# A minibinder for the C-terminal end of Alistipes sigma-70

A run of leucines beside a stretch of polar and charged side chains sets a binder two chemical tasks. It has to cover a greasy surface closely, and it has to meet the neighbouring polar groups without burying any that lack a partner. This site lies near the C-terminal end of a sequence from the RNA polymerase subunit sigma-70 of Alistipes, possibly a single domain of that protein.

Target sequence: MTDTELAQEIRQDNHLAFAMAYDKYHRQLYAFAYRYTRTGSAAEDIVQQAFLKLWENRSRLDPQSGLGGYLFTISRNLTLNVLRSGIPTDGAWERMTERDSAGFLNELERRDLLDKLDQAIGRLSPQKIAVCRMKLHEGLSNAEIAERLHISVNTVKVLYHQSIQQLRKMIGAGCLLLLLLLEN

The starting design was an 89-residue helical minibinder: SPEEDRLIWSALLRTARALDLEKERYAQIRARGEPASPALTEKIRRLSRRFLDLVARSAYVTEDKKATLRMTVHDYLAEIPRNEAADAA

The predicted pose of the binder on its target:
Amino acid sequence: MTDTELAQEIRQDNHLAFAMAYDKYHRQLYAFAYRYTRTGSAAEDIVQQAFLKLWENRSRLDPQSGLGGYLFTISRNLTLNVLRSGIPTDGAWERMTERDSAGFLNELERRDLLDKLDQAIGRLSPQKIAVCRMKLHEGLSNAEIAERLHISVNTVKVLYHQSIQQLRKMIGAGCLLLLLLLEN
Amino acid sequence: SPEEDRLIWSALLRTARALDLEKERYAQIRARGEPASPALTEKIRRLSRRFLDLVARSAYVTEDKKATLRMTVHDYLAEIPRNEAADAA
């Protein structure tokens, strides 16, 4: 079920769609809240409050808006409120106001973009798929990839360059640049 | 410094997003069979140069990743018509 379909069904009081939205997003929102609160119970409370606010305001949902982005906005504001009430030791509150809002938006965008990247990689030839996954997901060097695939280092370099060219044409240069930054 | 490194990282992400938006505009114009304006192509070139500068300065990007990013930007720029008169100013 797409985010648009989930938002539409949630607006219509569909509890199953609400549970599906929770399953889709709760781990990412928990990770964000935990990064700053450093407390599992606080992070759990923030996630629960974010979904409660989603449900309470469901009649105002715009299905064309990003459901993940909406949940992030709620979670970010709740996390900021917790940080203001419990003073962080290293200026976490100031880091969150501008830079880490962009960082968490990048994490939600990262998930969507990485799904696009995985789909685009899957359209490559089998050898290019292997090279891309070893390079991007496993972080292997060209020499390590060459050894695993029983091909030359130069062949790995050529396959990787050709793969990046194909990916750029499939998903766009700007999107690919974001993906490469966010992947690790 | 850690603060500088975070600012460079934030600027990298903002610049990559700006490139994505301007590339989308470029693609829409070209899909209609129209030439892109010199202003648009110059903006894409400025953002690309800015992006490469930020990559070189980033502490959070590995050298292997920097090479991939540079390759991606250079290959993309090779597809955009050059406006050498505007760049000379």

Nothing here was measured: the structures are computed, and each change in binding is a prediction drawn from the modelled interface. Every mutant carried one replacement in the binder, made on the best design so far and compared with it.

## The helices flanking the leucine run

The first mutant changed D to T at position 75, in the binder's helix 3. The aspartate had hydrogen-bonded to the target's H161 and Q165. The replacement was predicted to diminish binding, and D75 stayed. Threonine kept the bond to Q165 but not the one to H161, which suggests that a short hydroxyl side chain could not stand in for a carboxylate reaching the histidine.

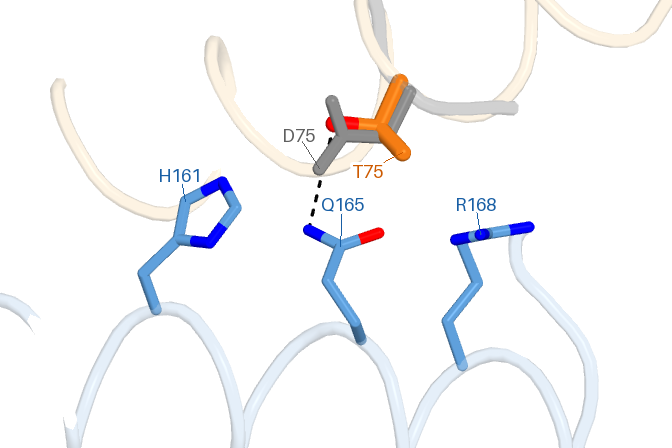
D to T at position 75 beside the target's H161, Q165 and R168, with the old side chain gray, the new one orange and target residues blue. These views use one predicted model apiece and draw its polar contacts as dashes; a bond that most other predictions lack is treated as absent in the text.

In helix 1, the next replacement was L to Y at position 12, where leucine had rested against the target's L181. Predicted affinity was lower, so the leucine was retained. Tyrosine still met L181, but the binder moved: its W9 gained the target's L178 and L182, while its L13 lost L181 and its D75 lost the bond to Q165. The larger ring probably fitted only by disturbing its neighbours.

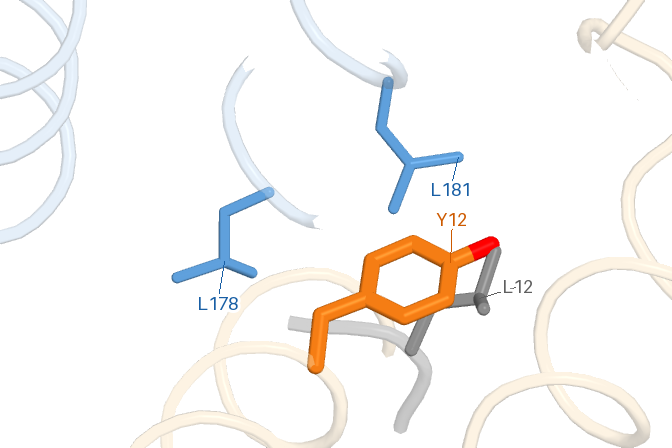
L to Y at position 12, shown with the target's L178 and L181.

Helix 3 then received T to I at position 72. The threonine had lain against the target's L176 and L177. This mutant was expected to be a stronger binder and became the best design so far. Isoleucine held both leucines and also reached the target's I164 and A173. The binder settled differently, giving up some contacts, including the bond from its D75 to Q165. Exchanging a hydroxyl for hydrocarbon in such nonpolar surroundings likely outweighed those losses.

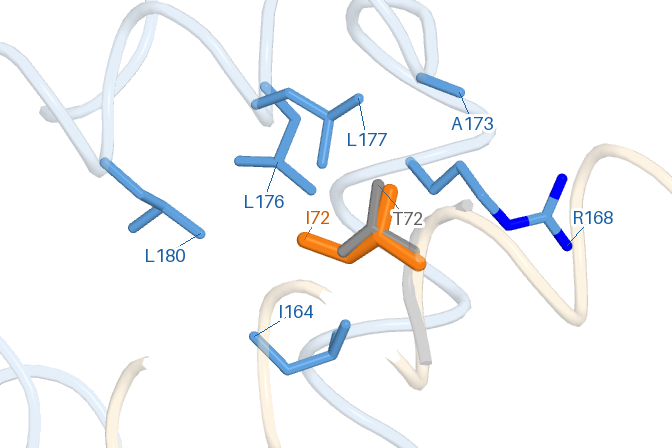
T to I at position 72 among the target's I164, A173, L176 and L177, with the old binder laid onto the new pose.

## Along helix 1

With I72 in place, a mutant changed S to A at position 10, where serine had only grazed the target's T97. Predicted affinity was essentially unchanged, and S10 was kept. Alanine made no consistent contact with the target, and the binder's K23 came away from the target's A173. The serine hydroxyl apparently contributed little.

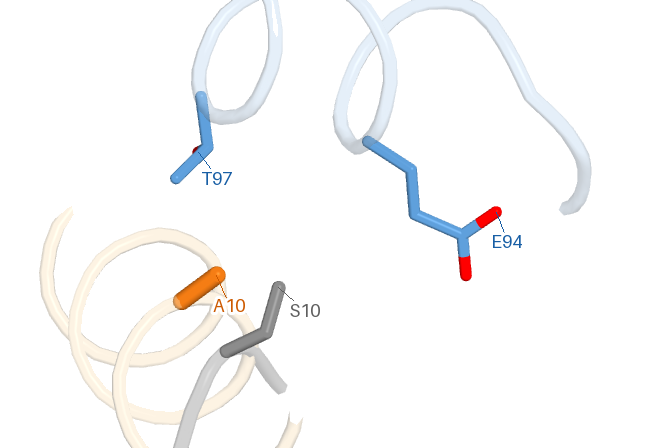
S to A at position 10, near the target's E94 and T97.

Further along came D to N at position 20. In the best design so far, this aspartate lay against the target's G174. The replacement was predicted to strengthen binding and was carried forward. Asparagine stayed on G174, added the target's L178 and hydrogen-bonded to the backbone of C175, a bond that aspartate had made in the starting design but no longer held. A neutral amide can both donate and accept hydrogen bonds, and it is probably easier than a carboxylate to bury beside a leucine.

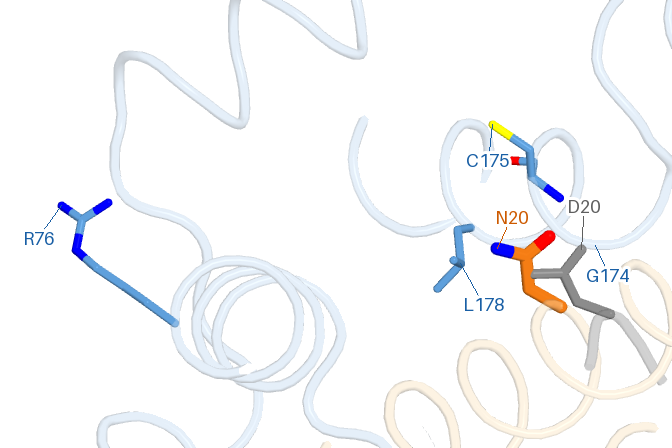
D to N at position 20, with the target's G174, C175 and L178.

The design carrying I72 and N20 was next given L to M at position 12, exchanging the leucine that touched the target's L181. Predicted affinity was far lower, and L12 remained. Methionine also touched L181, while the backbone of the binder's Y60 lost a hydrogen bond to the target's N184. These contacts hardly account for so large a drop. Since tyrosine had also fared worse, the position may depend on leucine's particular branched shape.

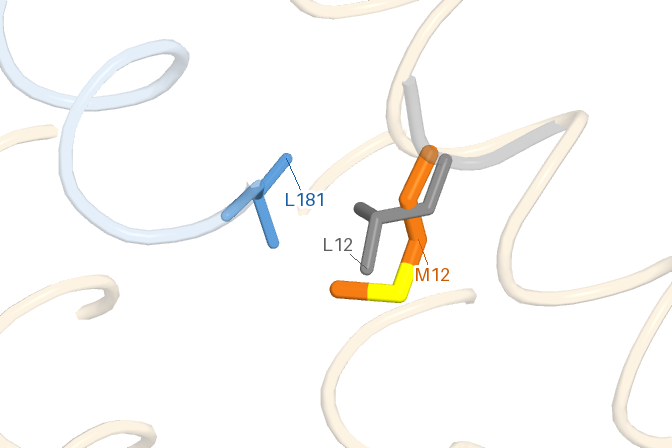
L to M at position 12 against the target's L181, with the old binder laid onto the new pose.

Another mutant substituted R to P at position 17, where arginine had leaned on the target's L178. This was predicted to weaken binding and was set aside. Proline met the target's F104 instead, and as the binder shifted, its L13 lost L181 and its W9 lost N184. Proline lacks the backbone NH that a helix needs, so it may have distorted the face presented to the leucines.

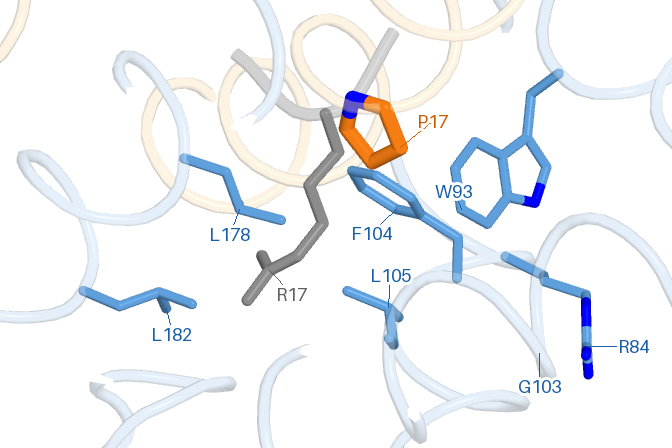
R to P at position 17, with target residues including F104, L178 and L182.

The following replacement was R to D at position 14, whose arginine had contacted the target's T97. The mutant was expected to be a weaker binder and was not adopted. Aspartate found no lasting partner, and the binder's W9 and M71 lost the target's N184 and Y160, respectively. Either the shorter reach or the reversed charge could have been responsible.

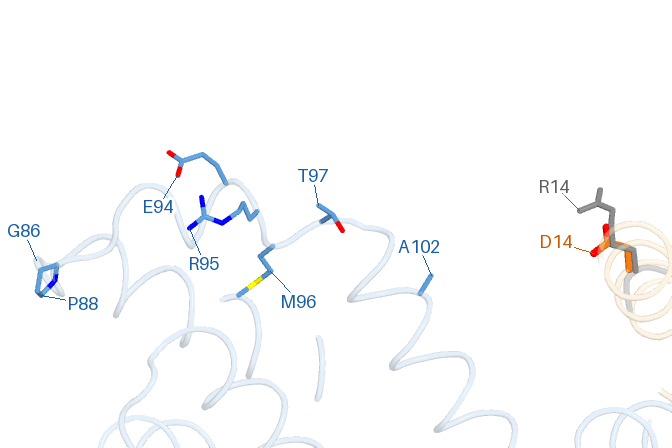
R to D at position 14, near the target's E94, R95, M96 and T97.

The same arginine, with its contact to T97, was then changed from R to V at position 14. Predicted affinity was lower, leaving R14 in place. Valine likewise made no stable contact, the binder was repositioned, and its R17 left the target's L178. Because a neutral residue also fared worse, negative charge alone cannot explain both results. Aspartate and valine are both short and less favorable in a helix than arginine, which may be the common cause.

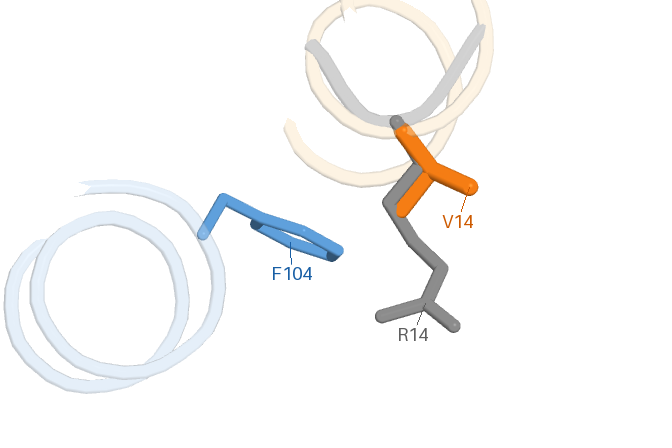
R to V at position 14 near the target's F104, with the old binder laid onto the new pose.

Next was R to K at position 17, replacing the arginine that lay along the target's L178. The prediction showed no real change in binding, and arginine was retained. Lysine made the same contact, suggesting that the guanidinium group itself was not needed.

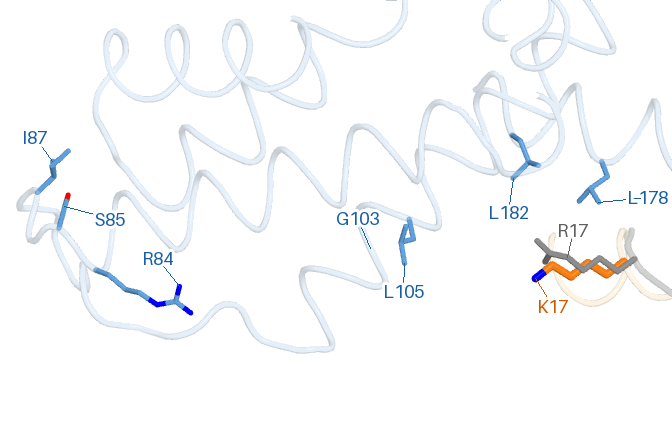
R to K at position 17, with target residues including L105, L178 and L182.

## Helix 3 and the loop before it

One mutant introduced D to H at position 64. This aspartate had formed a salt bridge with the target's K135 in the starting design, but by now only brushed K135 and L140. The replacement was predicted to diminish binding, so D64 stayed. Histidine lay against K135, while further along the helix the binder's M71 lost the target's Y160 and its D75 lost the bond to H161. Even a loosely placed negative charge may have suited the lysine better than a ring did.

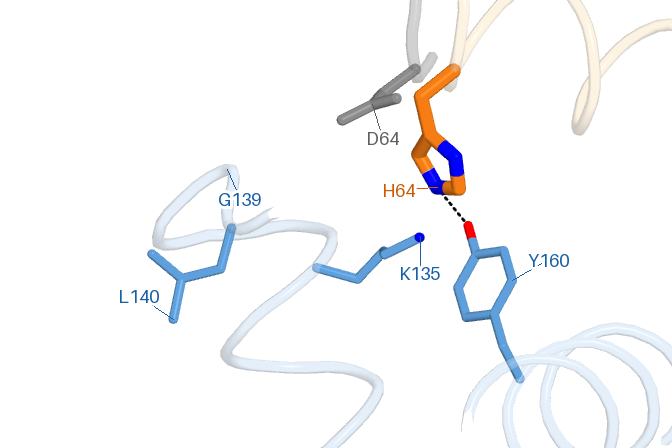
D to H at position 64, beside the target's K135, L140 and Y160.

The change from I to V at position 72 shortened the side chain that touched the target's I164, A173, L176 and L177. Predicted affinity was about the same, and isoleucine was kept. Valine gave up I164 but held the rest, and the binder's T68 regained the target's L180. Valine is close to threonine in size, so the earlier predicted gain probably owed more to removing the hydroxyl than to adding length.

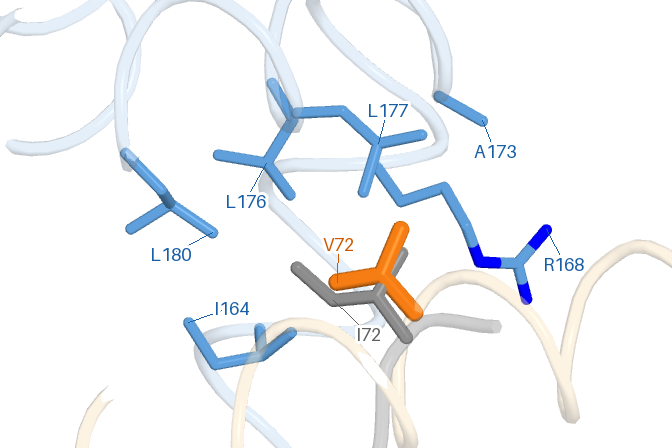
I to V at position 72, surrounded by the target's I164, A173, L176, L177 and L180.

In the loop, the replacement was Y to S at position 60. The tyrosine's backbone had hydrogen-bonded to the target's N184. This mutant was expected to be a weaker binder and was discarded. Serine lost the bond and scarcely reached N184. Although the bond came from the main chain, the aromatic side chain may have held the loop in position to make it.

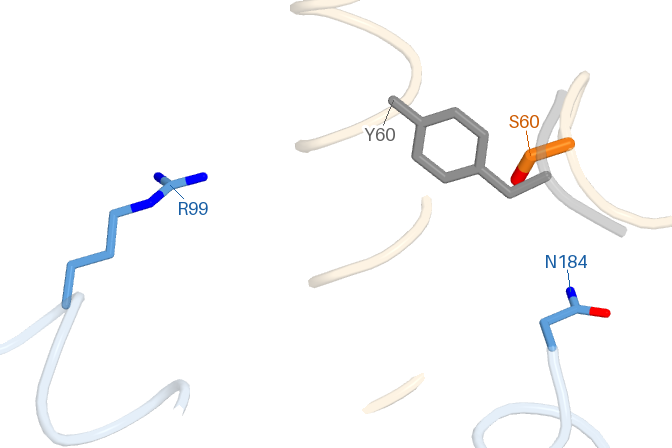
Y to S at position 60, with the target's R99 and N184.

## Helix 1 opposite L178, L181 and G174

A mutant with R to M at position 17 removed the charge from the side chain resting on the target's L178. Predicted binding held roughly level, and R17 stayed. Methionine kept L178 and added the target's W93 and F104. The binder moved, gaining contacts with the target's Y36, R38 and T39, while its W9, Y60 and K65 all lost N184. The gains and losses may have cancelled, and positive charge appeared dispensable here.

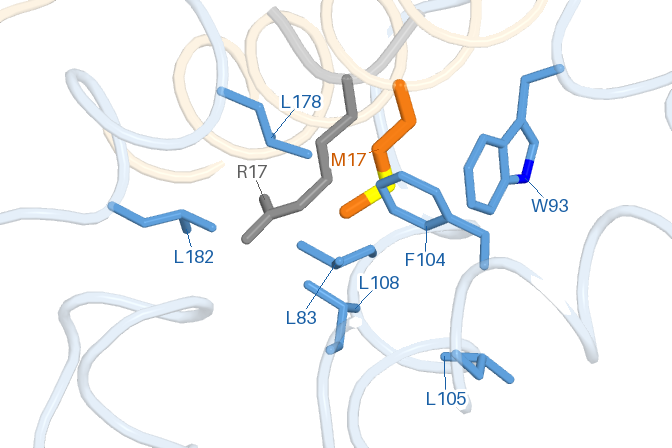
R to M at position 17, with target residues including W93, F104 and L178.

Its neighbour was changed from A to E at position 16, where the small methyl group had sat against the target's L178. This was predicted to weaken binding greatly, and alanine was retained. Glutamate pressed against L178 and L181 and the binder was displaced, with its R17 losing L178 and its N20 losing the bond to the C175 backbone. A larger, charged group between leucines probably brought both crowding and the cost of shedding water.

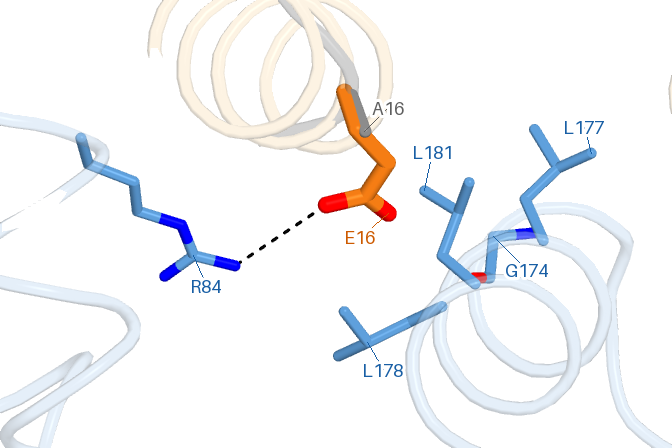
A to E at position 16 near the target's L177, L178 and L181, with the old binder laid onto the new pose.

One helical turn earlier came L to E at position 13, where leucine had covered part of the target's L181. Predicted affinity was much lower, so L13 was kept. Glutamate left L181 and made only a glancing contact with L178. The likely cost was a lost hydrophobic contact, compounded by a charge facing leucines that offered it no partner.

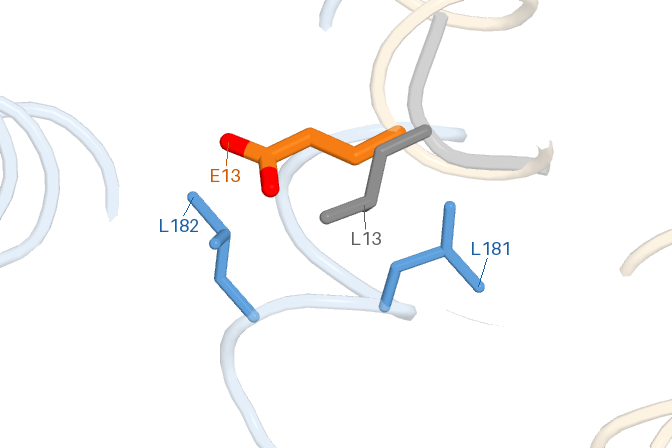
L to E at position 13, facing the target's L181 and L182.

Another replacement was K to S at position 23, whose lysine had touched the target's A173. It was predicted to boost binding, and this mutant became the best design so far. Serine only skimmed the target's G174, and the binder adjusted its placement. No new contact explains the gain, though removing a long cation near the target's R168 and K169 may have eased crowding or repulsion.

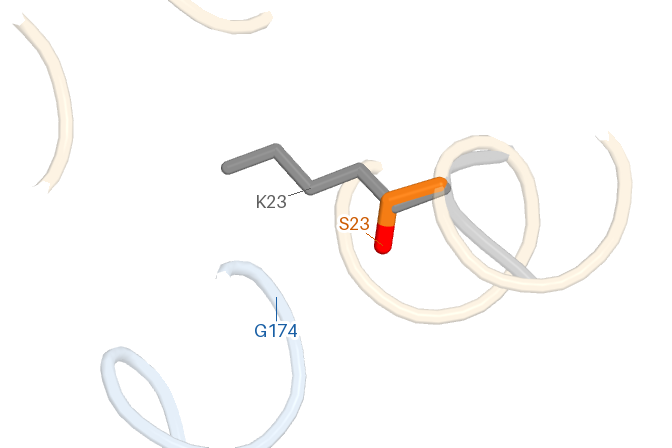
K to S at position 23 beside the target's G174, with the old binder laid onto the new pose.

The design with S23 then received R to Q at position 17, where arginine still touched the target's L178. Predicted affinity was much the same, and arginine remained. Glutamine preserved the contact. Like lysine and methionine, and unlike proline, it offers a flexible, helix-compatible side chain, which seems to be enough here.

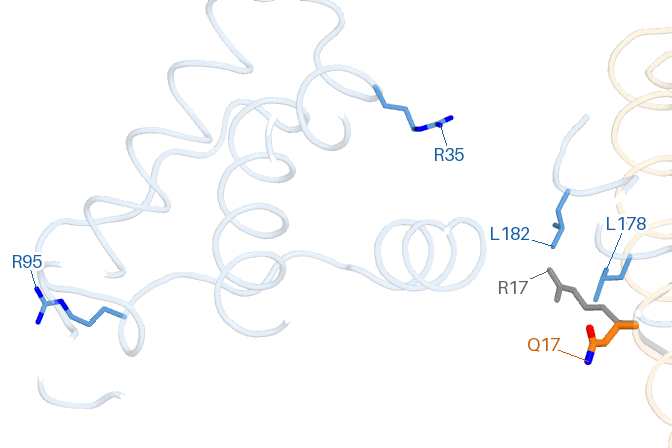
Close-up of R to Q at position 17, with the target's R35, R95, L178 and L182.

## What this target wants from a binder

The best design overall carried three replacements: T to I at position 72, D to N at position 20 and K to S at position 23. Its modelled interface was confident, and it was expected to be a far stronger binder than the starting design.

Final sequence: SPEEDRLIWSALLRTARALNLESERYAQIRARGEPASPALTEKIRRLSRRFLDLVARSAYVTEDKKATLRMIVHDYLAEIPRNEAADAA

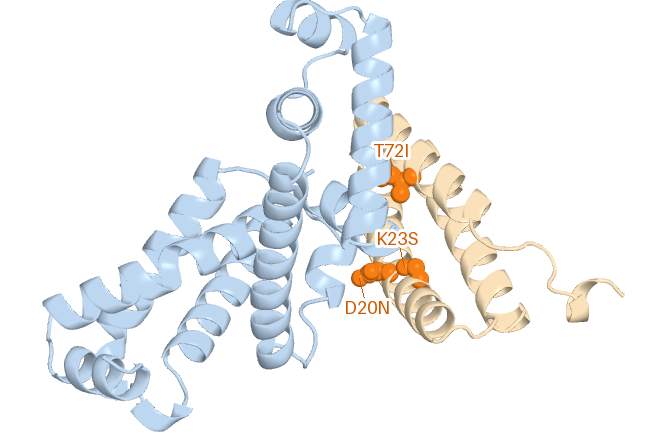
The whole final complex, with the target pale blue, the binder pale orange and the side chains that differ from the start as orange spheres.

The predictions favored a close, nonpolar fit around the target's leucines. On the binder, that meant leucine at positions 12 and 13 against L181, alanine at 16 against L178, and isoleucine or valine at 72 against A173, L176 and L177. The binder's W9, F51, L69, M71, V73 and Y76 completed this surface, although none was varied.

At the margins, the predictions favored a neutral amide at binder position 20 for the target's C175 backbone, aspartate at 75 for H161, and aspartate at 64 near K135. They also preferred tyrosine at 60, arginine at 14 and a small serine at 23. The binder's untested K65, T68 and E79 supplied polar links to the target's L180 backbone and N184, to Y160, and to R168 and K169, respectively. Position 10 accepted alanine, and position 17 accepted several flexible side chains, charged or neutral.

The changes to avoid, according to these predictions, were above all glutamate at 13 or 16 and methionine at 12, followed by tyrosine at 12, proline at 17 and the shorter side chains tried at 14 and 60.